# A helical minibinder against a PNKP phosphatase domain

The binder covers a mixed surface, where helices bearing leucines and charged side chains lie beside loops and the target's N-terminal segment. The target is a polynucleotide kinase (PNKP) phosphatase domain-containing protein from the TACK group of archaea.

Target sequence: MKFLVMEAAIFDIDGVIADVSERLRKALEPFGKKSVEALSRDEKKKFWEEFLNPQLLKLDKPKIEVINHVRRLSERGIRIIIVTGRSREKQKDGTIEQLKSWDIPYHEIYFRGKNDLRKEEIYKRSVIKSLLKKGYRIIELWEDNQKVIDSIRDLIPEAKIVKVEG

The binder has 68 residues and meets this surface with two helices.

Starting binder: NRQRERDYARAKDRRDYLKRLLAVVRRKLREAERAGDNPEEVADLKELVAIIRDELREVRRAMRELRQ

Predicted starting complex, target first:
């Protein structure tokens, strides 16, 4: 019997693999505000419609140092698994094209499903449980959302956790 | 030989990891059962326990074979 090593590293997209600052600026531009927190409730609704617009994914820039790390892990035989809060229904095709254009190696990618109304940290915890059921040993987690990190940490106590700033 | 030694070391590392993971998941299962408010989480964790135990049995069997 051979023992397959199923070591995996988990990466978010927004703010981790992708610099979304230009898309954010574009979506905020109509309101003359510098942050989402400054928007009224009605302005936020319009902001999210624009920020999630698949046509604006082209404004994103690759975060080269993170992507180089992804490539180094992949070259070591570590399975790269992307877990994103992006919409499967609205953003999957554009996201796959974006990752392909940046030549990002990944083994699996998980999107939020149409009917998944859970908080992001609950959705991502459920994906982590499914990965553990598949036999993955999760050795790294790269995330920019502290609530997600806090929700997952207890299931991956041996993993290197990198909170990406920005 | 060198290959057998490497295979045994990998199996031992896998066994030790599975033992630690099983302890963590069992603790989370007890917490979820005690809280009593999320039967889906309980079911998921029970399934995970069963899968880890099966994998642990397999790796222990392979370690015995590699020692021959």
């Amino acid at each position: 019997m051979k023992f397959l090593v199923m070591e995996a590293a988990i990466f978010d997209i927004d703010g981790v693999i992708a610099d979304v600052s230009e898309r954010l600026r574009k979506a905020l531009e109509p309101f003359g505000k510098k942050s989402v927190e400054a928007l009224s409730r009605d302005e936020k609704k319009k902001f999210w419609e624009e920020f999630l617009n698949p046509q604006l994914l082209k404004l994103d820039k690759p975060k080269i140092e993170v992507i180089n790390h992804v490539r180094r892990l992949s070259e070591r035989g570590i399975r790269i698994i992307i877990v994103t809060g992006r919409s499967r229904e609205k953003q999957k095709d554009g996201t796959i094209e974006q990752l392909k254009s940046w030549d990002i190696p990944y083994h699996e990618i998980y999107f939020r499903g149409k009917n998944d109304l859970r908080k992001e940290e609950i959705y991502k915890r459920s994906v982590i449980k499914s990965l553990l059921k598949k036999g993955y040993r999760i050795i790294e987690l790269w995330e920019d959302n502290q609530k997600v990190i806090d929700s997952i940490r207890d299931l991956i106590p041996e993993a290197k956790i990198v909170k990406v700033e920005g | 030989n060198r290959q057998r030694e490497r295979d045994y070391a990998r199996a031992k590392d896998r066994r030790d990891y599975l033992k630690r993971l099983l302890a963590v998941v069992r603790r989370k299962l007890r917490e979820a059962e005690r809280a009593g408010d999320n039967p889906e989480e309980v079911a998921d964790l029970k399934e995970l326990v069963a899968i880890i135990r099966d994998e642990l049995r397999e790796v222990r069997r392979a370690m015995r074979e590699l020692r021959q």

All structures and outcomes here are a prediction model's reading of the interface, and none comes from an experiment. Each design modifies the incumbent, meaning the best design so far, and is compared with it. Target residues are marked as such, and all others belong to the binder.

## 1. L21I

L21, in helix 1, only grazes target L155. With isoleucine there, the design scores level with the start, which remains the incumbent.

I21 rests against target P157 and the binder shifts. R10 and R14 pick up contacts, while E41 loses its salt bridges to target R125 and K129. These changes may roughly cancel.

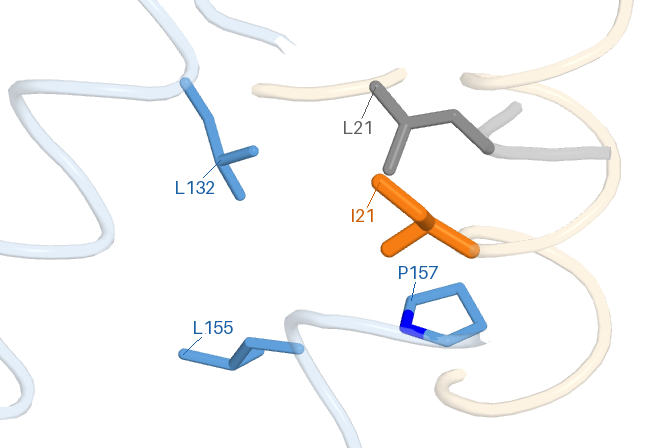
L21I beside target L132, L155 and P157, with the old side chain in gray, the new one in orange and target residues in blue. Throughout, dashed lines are the polar contacts of just the one model drawn; some don't hold up in repeat predictions, and the text doesn't count them.

## 2. Y17E

Y17, in helix 1, lies against target R137. Glutamate in its place makes a far poorer predicted binder and is not kept.

The model cannot place this binder reliably. An acid might seem a natural partner for arginine, but the result suggests that the broad face of the tyrosine ring matters more than an opposite charge.

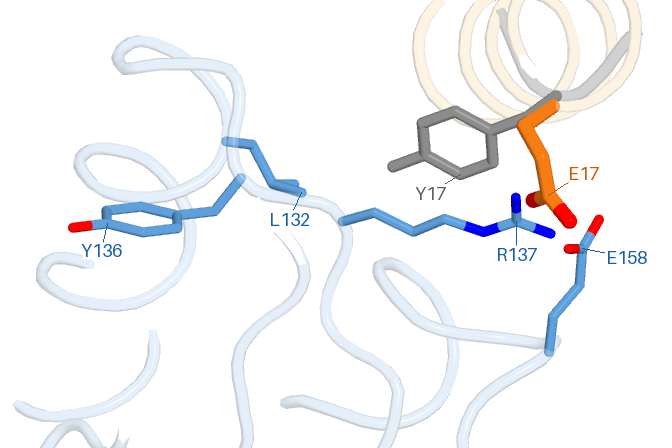
Y17E with target L132, Y136, R137 and E158.

## 3. R20I

R20, in helix 1, packs against target E158 and forms a salt bridge with it, while sitting near the positive charge of target R137. Substituting isoleucine brings a large predicted loss, so arginine stays.

No dependable binding arrangement emerges. The salt bridge is probably worth more than any relief from repulsion between the arginines.

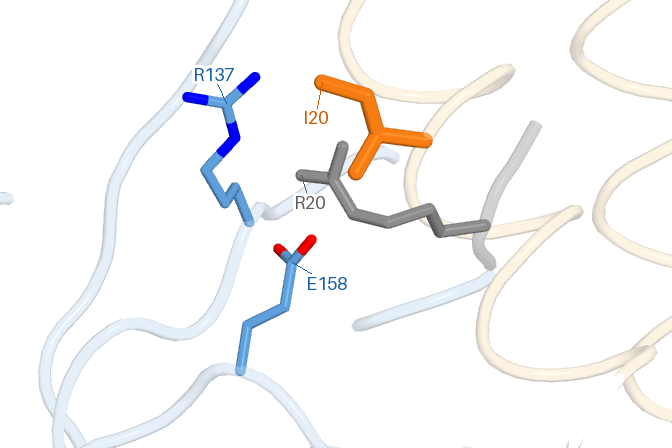
R20I near target R137 and E158.

## 4. Y17V

Valine replaces the Y17 ring that leans on target R137. The design scores far below the incumbent and is set aside.

Its position on the target is uncertain. Since neither an acid nor a small hydrophobic residue stands in for tyrosine, the likely requirement is a large, flat side chain that can reach the target's arginine.

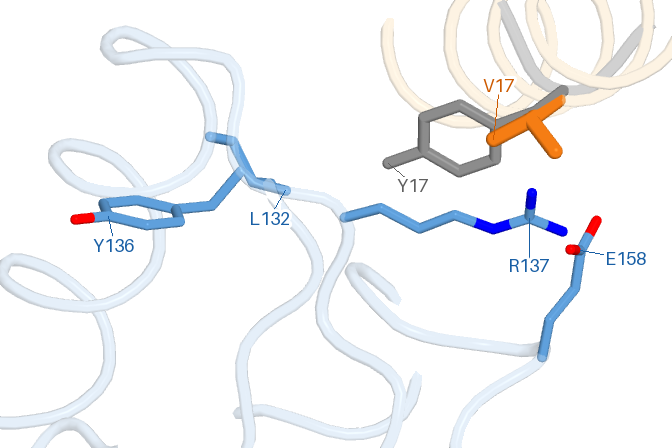
Y17V among target L132, Y136, R137 and E158.

## 5. L21F

L21, in light contact with target L155, becomes phenylalanine. By the model, this design is much less likely to bind, and leucine is retained.

There is no trustworthy complex to inspect. Isoleucine is tolerated here, so a rigid aromatic ring may be too bulky for the space between helix 1 and the target.

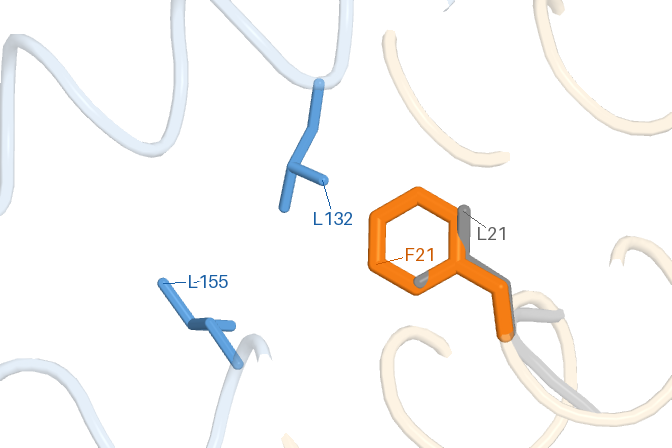
L21F next to target L132 and L155.

## 6. L48I

L48, in helix 2, sits against target L132 and K133. Changing it to isoleucine is predicted to stabilize the complex, and this design becomes the incumbent.

The binder shifts, and I48 meets target K129 and L155. Along helix 1, R14 gains packing with target G135, Y17 with target E158, and L21 with target P157. E41 gives up its salt bridges, and R20 stops packing against target E158 but keeps the charge pair. Isoleucine branches closer to the backbone than leucine, which may let both helices settle more snugly.

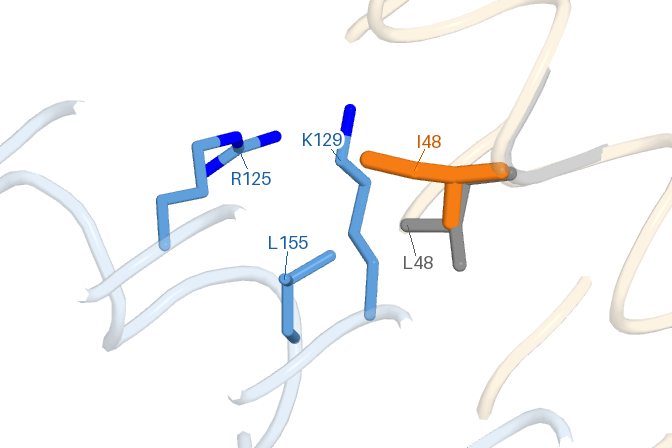
L48I with target R125, K129 and L155.

## 7. R10W

R10, early in helix 1, brushes target L4 and V5. Tryptophan at this position scores far below the incumbent and is dropped.

The model finds no convincing placement, and the old contacts are too slight to explain so large a loss. A lightly engaged position evidently need not welcome a large hydrophobic ring.

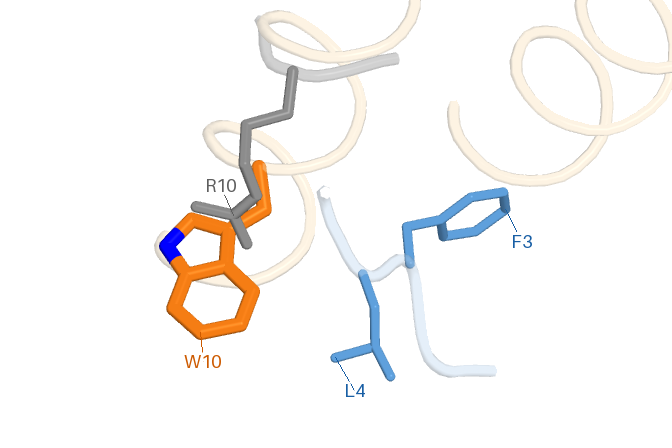
R10W beside target F3 and L4.

## 8. R14L

R14, in helix 1, lies against target G135 and hydrogen bonds to its backbone. Leucine here is predicted to destabilize the complex severely, leaving the incumbent unchanged.

The binder has no well-defined position. Leucine's side chain cannot make the hydrogen bond, and its shorter, branched shape may also fit poorly. This design cannot separate the two explanations.

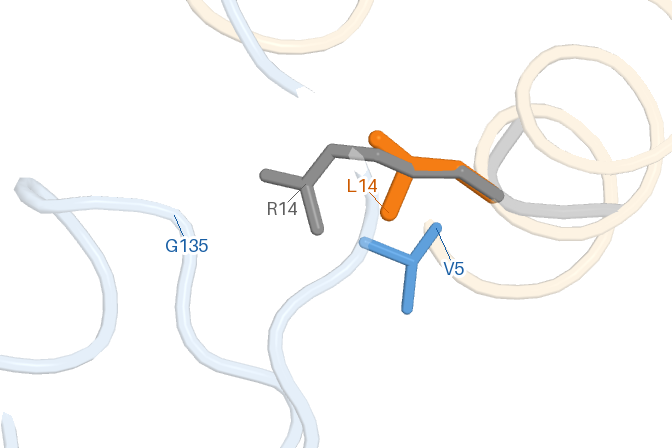
R14L near target V5 and G135.

## 9. R20N

R20 still pairs with target E158, close to target R137, and this time it becomes asparagine. The result is a much poorer predicted binder, which is not carried forward.

As with isoleucine, the model gives no reliable complex. Polarity alone appears insufficient in this background, probably because asparagine lacks arginine's reach and charge.

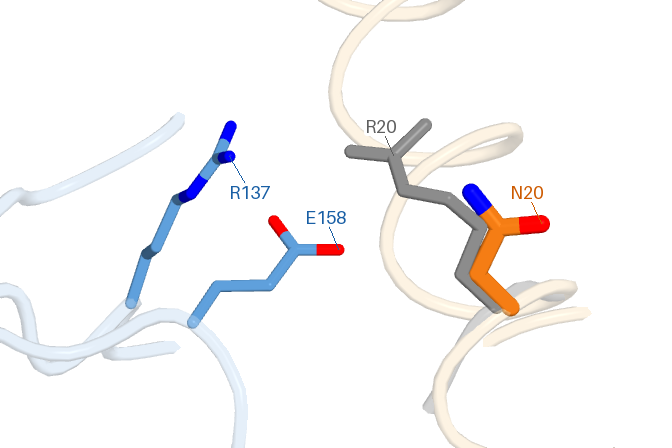
R20N with target R137 and E158.

## 10. R20W+L21Y

Tryptophan replaces R20, the salt-bridge partner of target E158, and tyrosine replaces L21, which now contacts target L155 and P157. Together they bring a large predicted loss, and neither is kept.

The binding arrangement is unresolved, and the loss cannot be assigned to either substitution. Both are plausible causes, given the earlier results of removing R20 and of placing a ring at position 21.

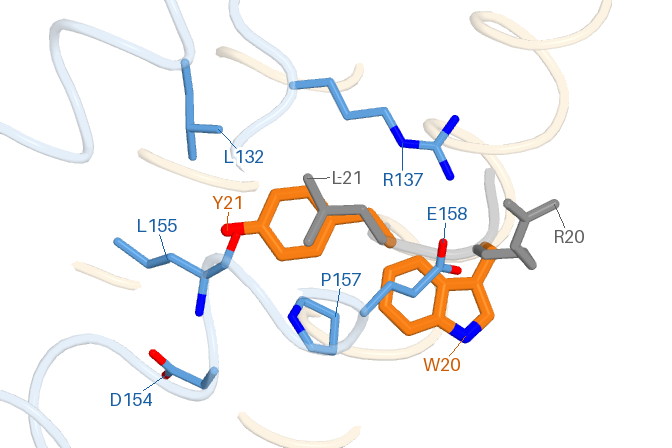
R20W+L21Y amid target L132, R137, D154, L155, P157 and E158.

## 11. E55N

E55, in helix 2, makes only glancing contact with target L132, K133 and G135. With asparagine there, the design scores above the incumbent and replaces it, carrying L48I+E55N.

N55 hydrogen bonds to the backbone of target L132. An amide can donate a hydrogen bond to a backbone carbonyl, which a charged glutamate cannot, and this probably accounts for the gain.

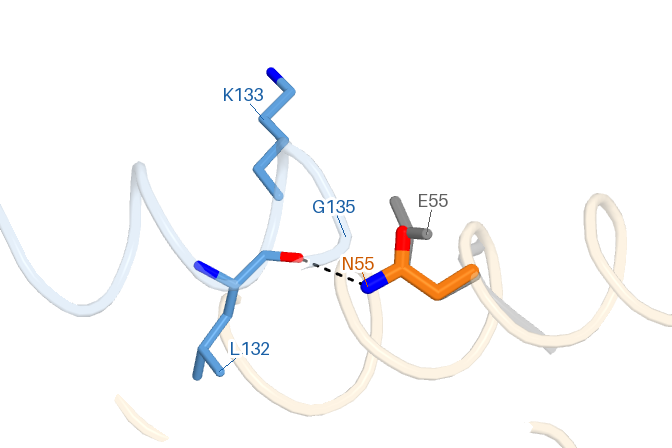
E55N beside target L132, K133 and G135.

## 12. E47N

E47, in helix 2, forms a salt bridge with target K129 in the incumbent. Asparagine makes the design far less likely to bind, by the model, so glutamate stays.

N47 lies against target K133 and the binder moves. E41 regains its salt bridges, but D44 loses its bridge to target R125, Y17 leaves target E158, and L21 leaves target P157. The charge at position 47 seems to help hold an alignment that also serves helix 1.

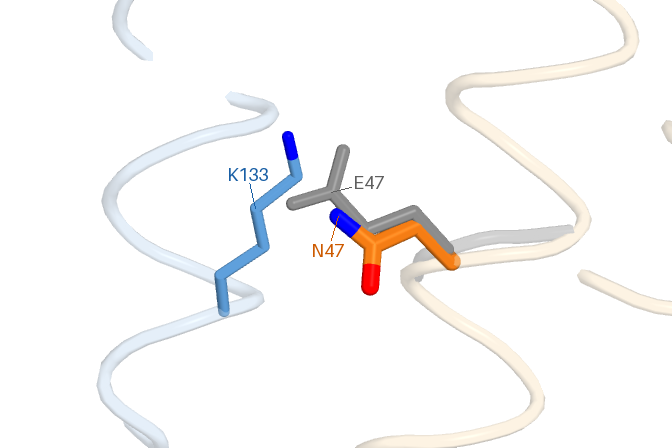
E47N next to target K133.

## 13. R14M+I48T

R14, which now packs against target F3 and G135 and hydrogen bonds to their backbones, becomes methionine. I48, in contact with target K129 and L155, becomes threonine. The pair yields a better predicted binder, and the new incumbent carries both along with N55.

M14 keeps the packing against target F3 without the hydrogen bonds. T48 stays on target L155, and D44 gains packing with target K129. Flexible, unbranched methionine may fit where leucine does not, while threonine preserves isoleucine's branching near the backbone. Neither substitution is tested alone, so neither can take the credit, but the R14 hydrogen bonds are dispensable in this setting.

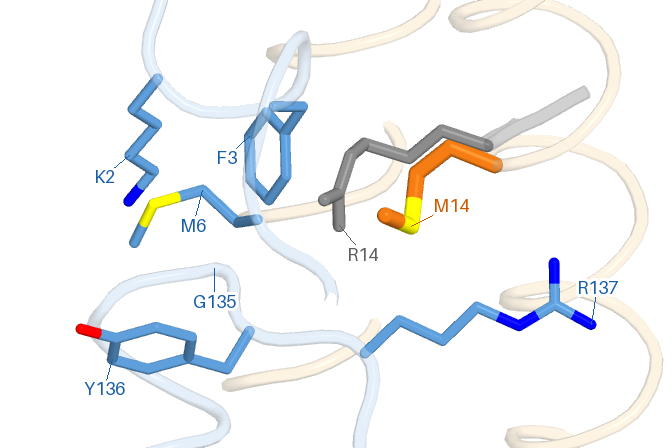
R14M with target K2, F3, M6, G135, Y136 and R137.

## 14. R20N

Asparagine again replaces R20, still paired with target E158 near target R137, now in a binder carrying M14, T48 and N55. The design scores below the incumbent and is not adopted.

N20 hydrogen bonds to target E158, probably a weaker link than the salt bridge. The penalty is smaller than in design 9, perhaps because the rest of this interface is better able to hold the binder in place.

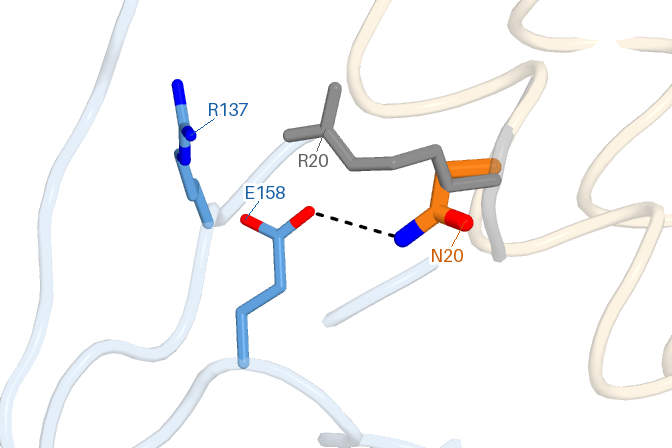
R20N alongside target R137 and E158.

## 15. D44N

D44, in helix 2, forms salt bridges with target R125 and K129 and also packs against that lysine. Its neutral counterpart, asparagine, is predicted to destabilize the complex greatly, and the incumbent stands.

N44 touches target R125 and makes a backbone hydrogen bond with it, but the salt bridges are gone. L45 gains contact with target D154, while K28 loses its bridge to that residue. Because the side chain hardly changes size, the missing charge is the likely cause.

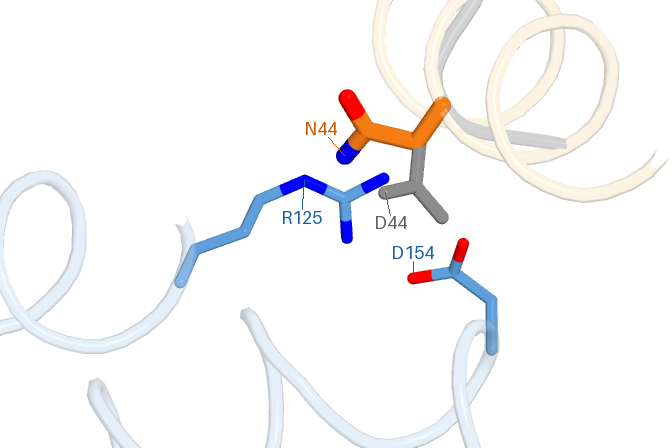
D44N with target R125 and D154.

## 16. D7E

D7, near the start of helix 1, rests against target L4. Lengthening it to glutamate leaves the prediction essentially unchanged, and the incumbent is retained.

E7 makes no consistent contact with the target, which suggests that this peripheral packing contributes little.

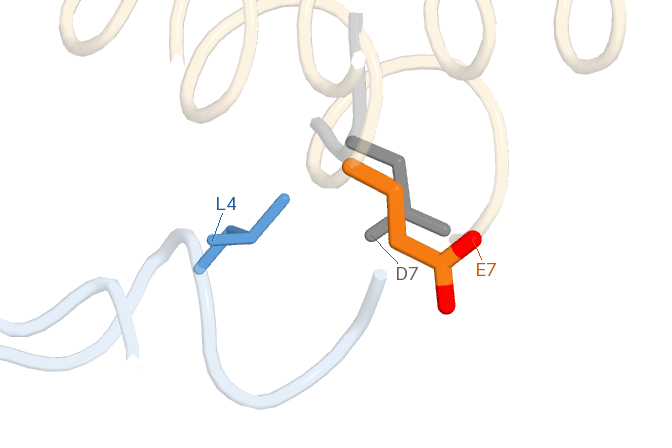
D7E beside target L4.

## The overall result

The best is design 13, which differs from the start by R14M+L48T+E55N. It scores far above the starting binder, and the model is confident in its interface.

Final binder: NRQRERDYARAKDMRDYLKRLLAVVRRKLREAERAGDNPEEVADLKETVAIIRDNLREVRRAMRELRQ

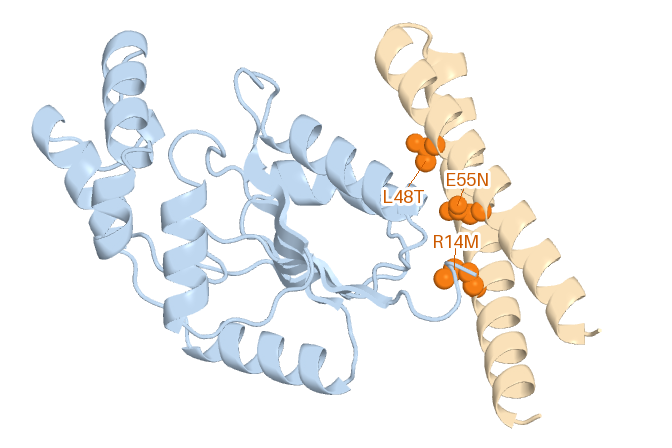
The whole final complex, with the target in pale blue, the binder in pale orange and side chains that differ from the start as orange spheres.

## What this target wants from a binder

On helix 2, the predictions favor acids at positions 44 and 47, facing the basic patch of target R125 and K129. They also favor an asparagine at 55 that can hydrogen bond to the backbone of target L132. Position 48, against target L155, appears to suit a side chain branched near the backbone, though threonine is supported only together with M14.

On helix 1, the predictions favor tyrosine at 17 over target R137, arginine at 20 paired with target E158, and leucine or isoleucine at 21 near target P157. Methionine at 14 joins N55, E58 and V59 around target F3. Other modelled contacts, including K28 with target D154 and A62 and L66 with target M1, remain untested by substitution.

The changes to avoid, by the model, are neutralizing positions 20, 44 or 47, removing the ring at 17, placing an aromatic residue at 10 or 21, and using leucine at 14. The same glutamate-to-asparagine substitution is a predicted gain at 55 and a large predicted loss at 47, so the predictions favor choosing each side chain for the particular target group it faces.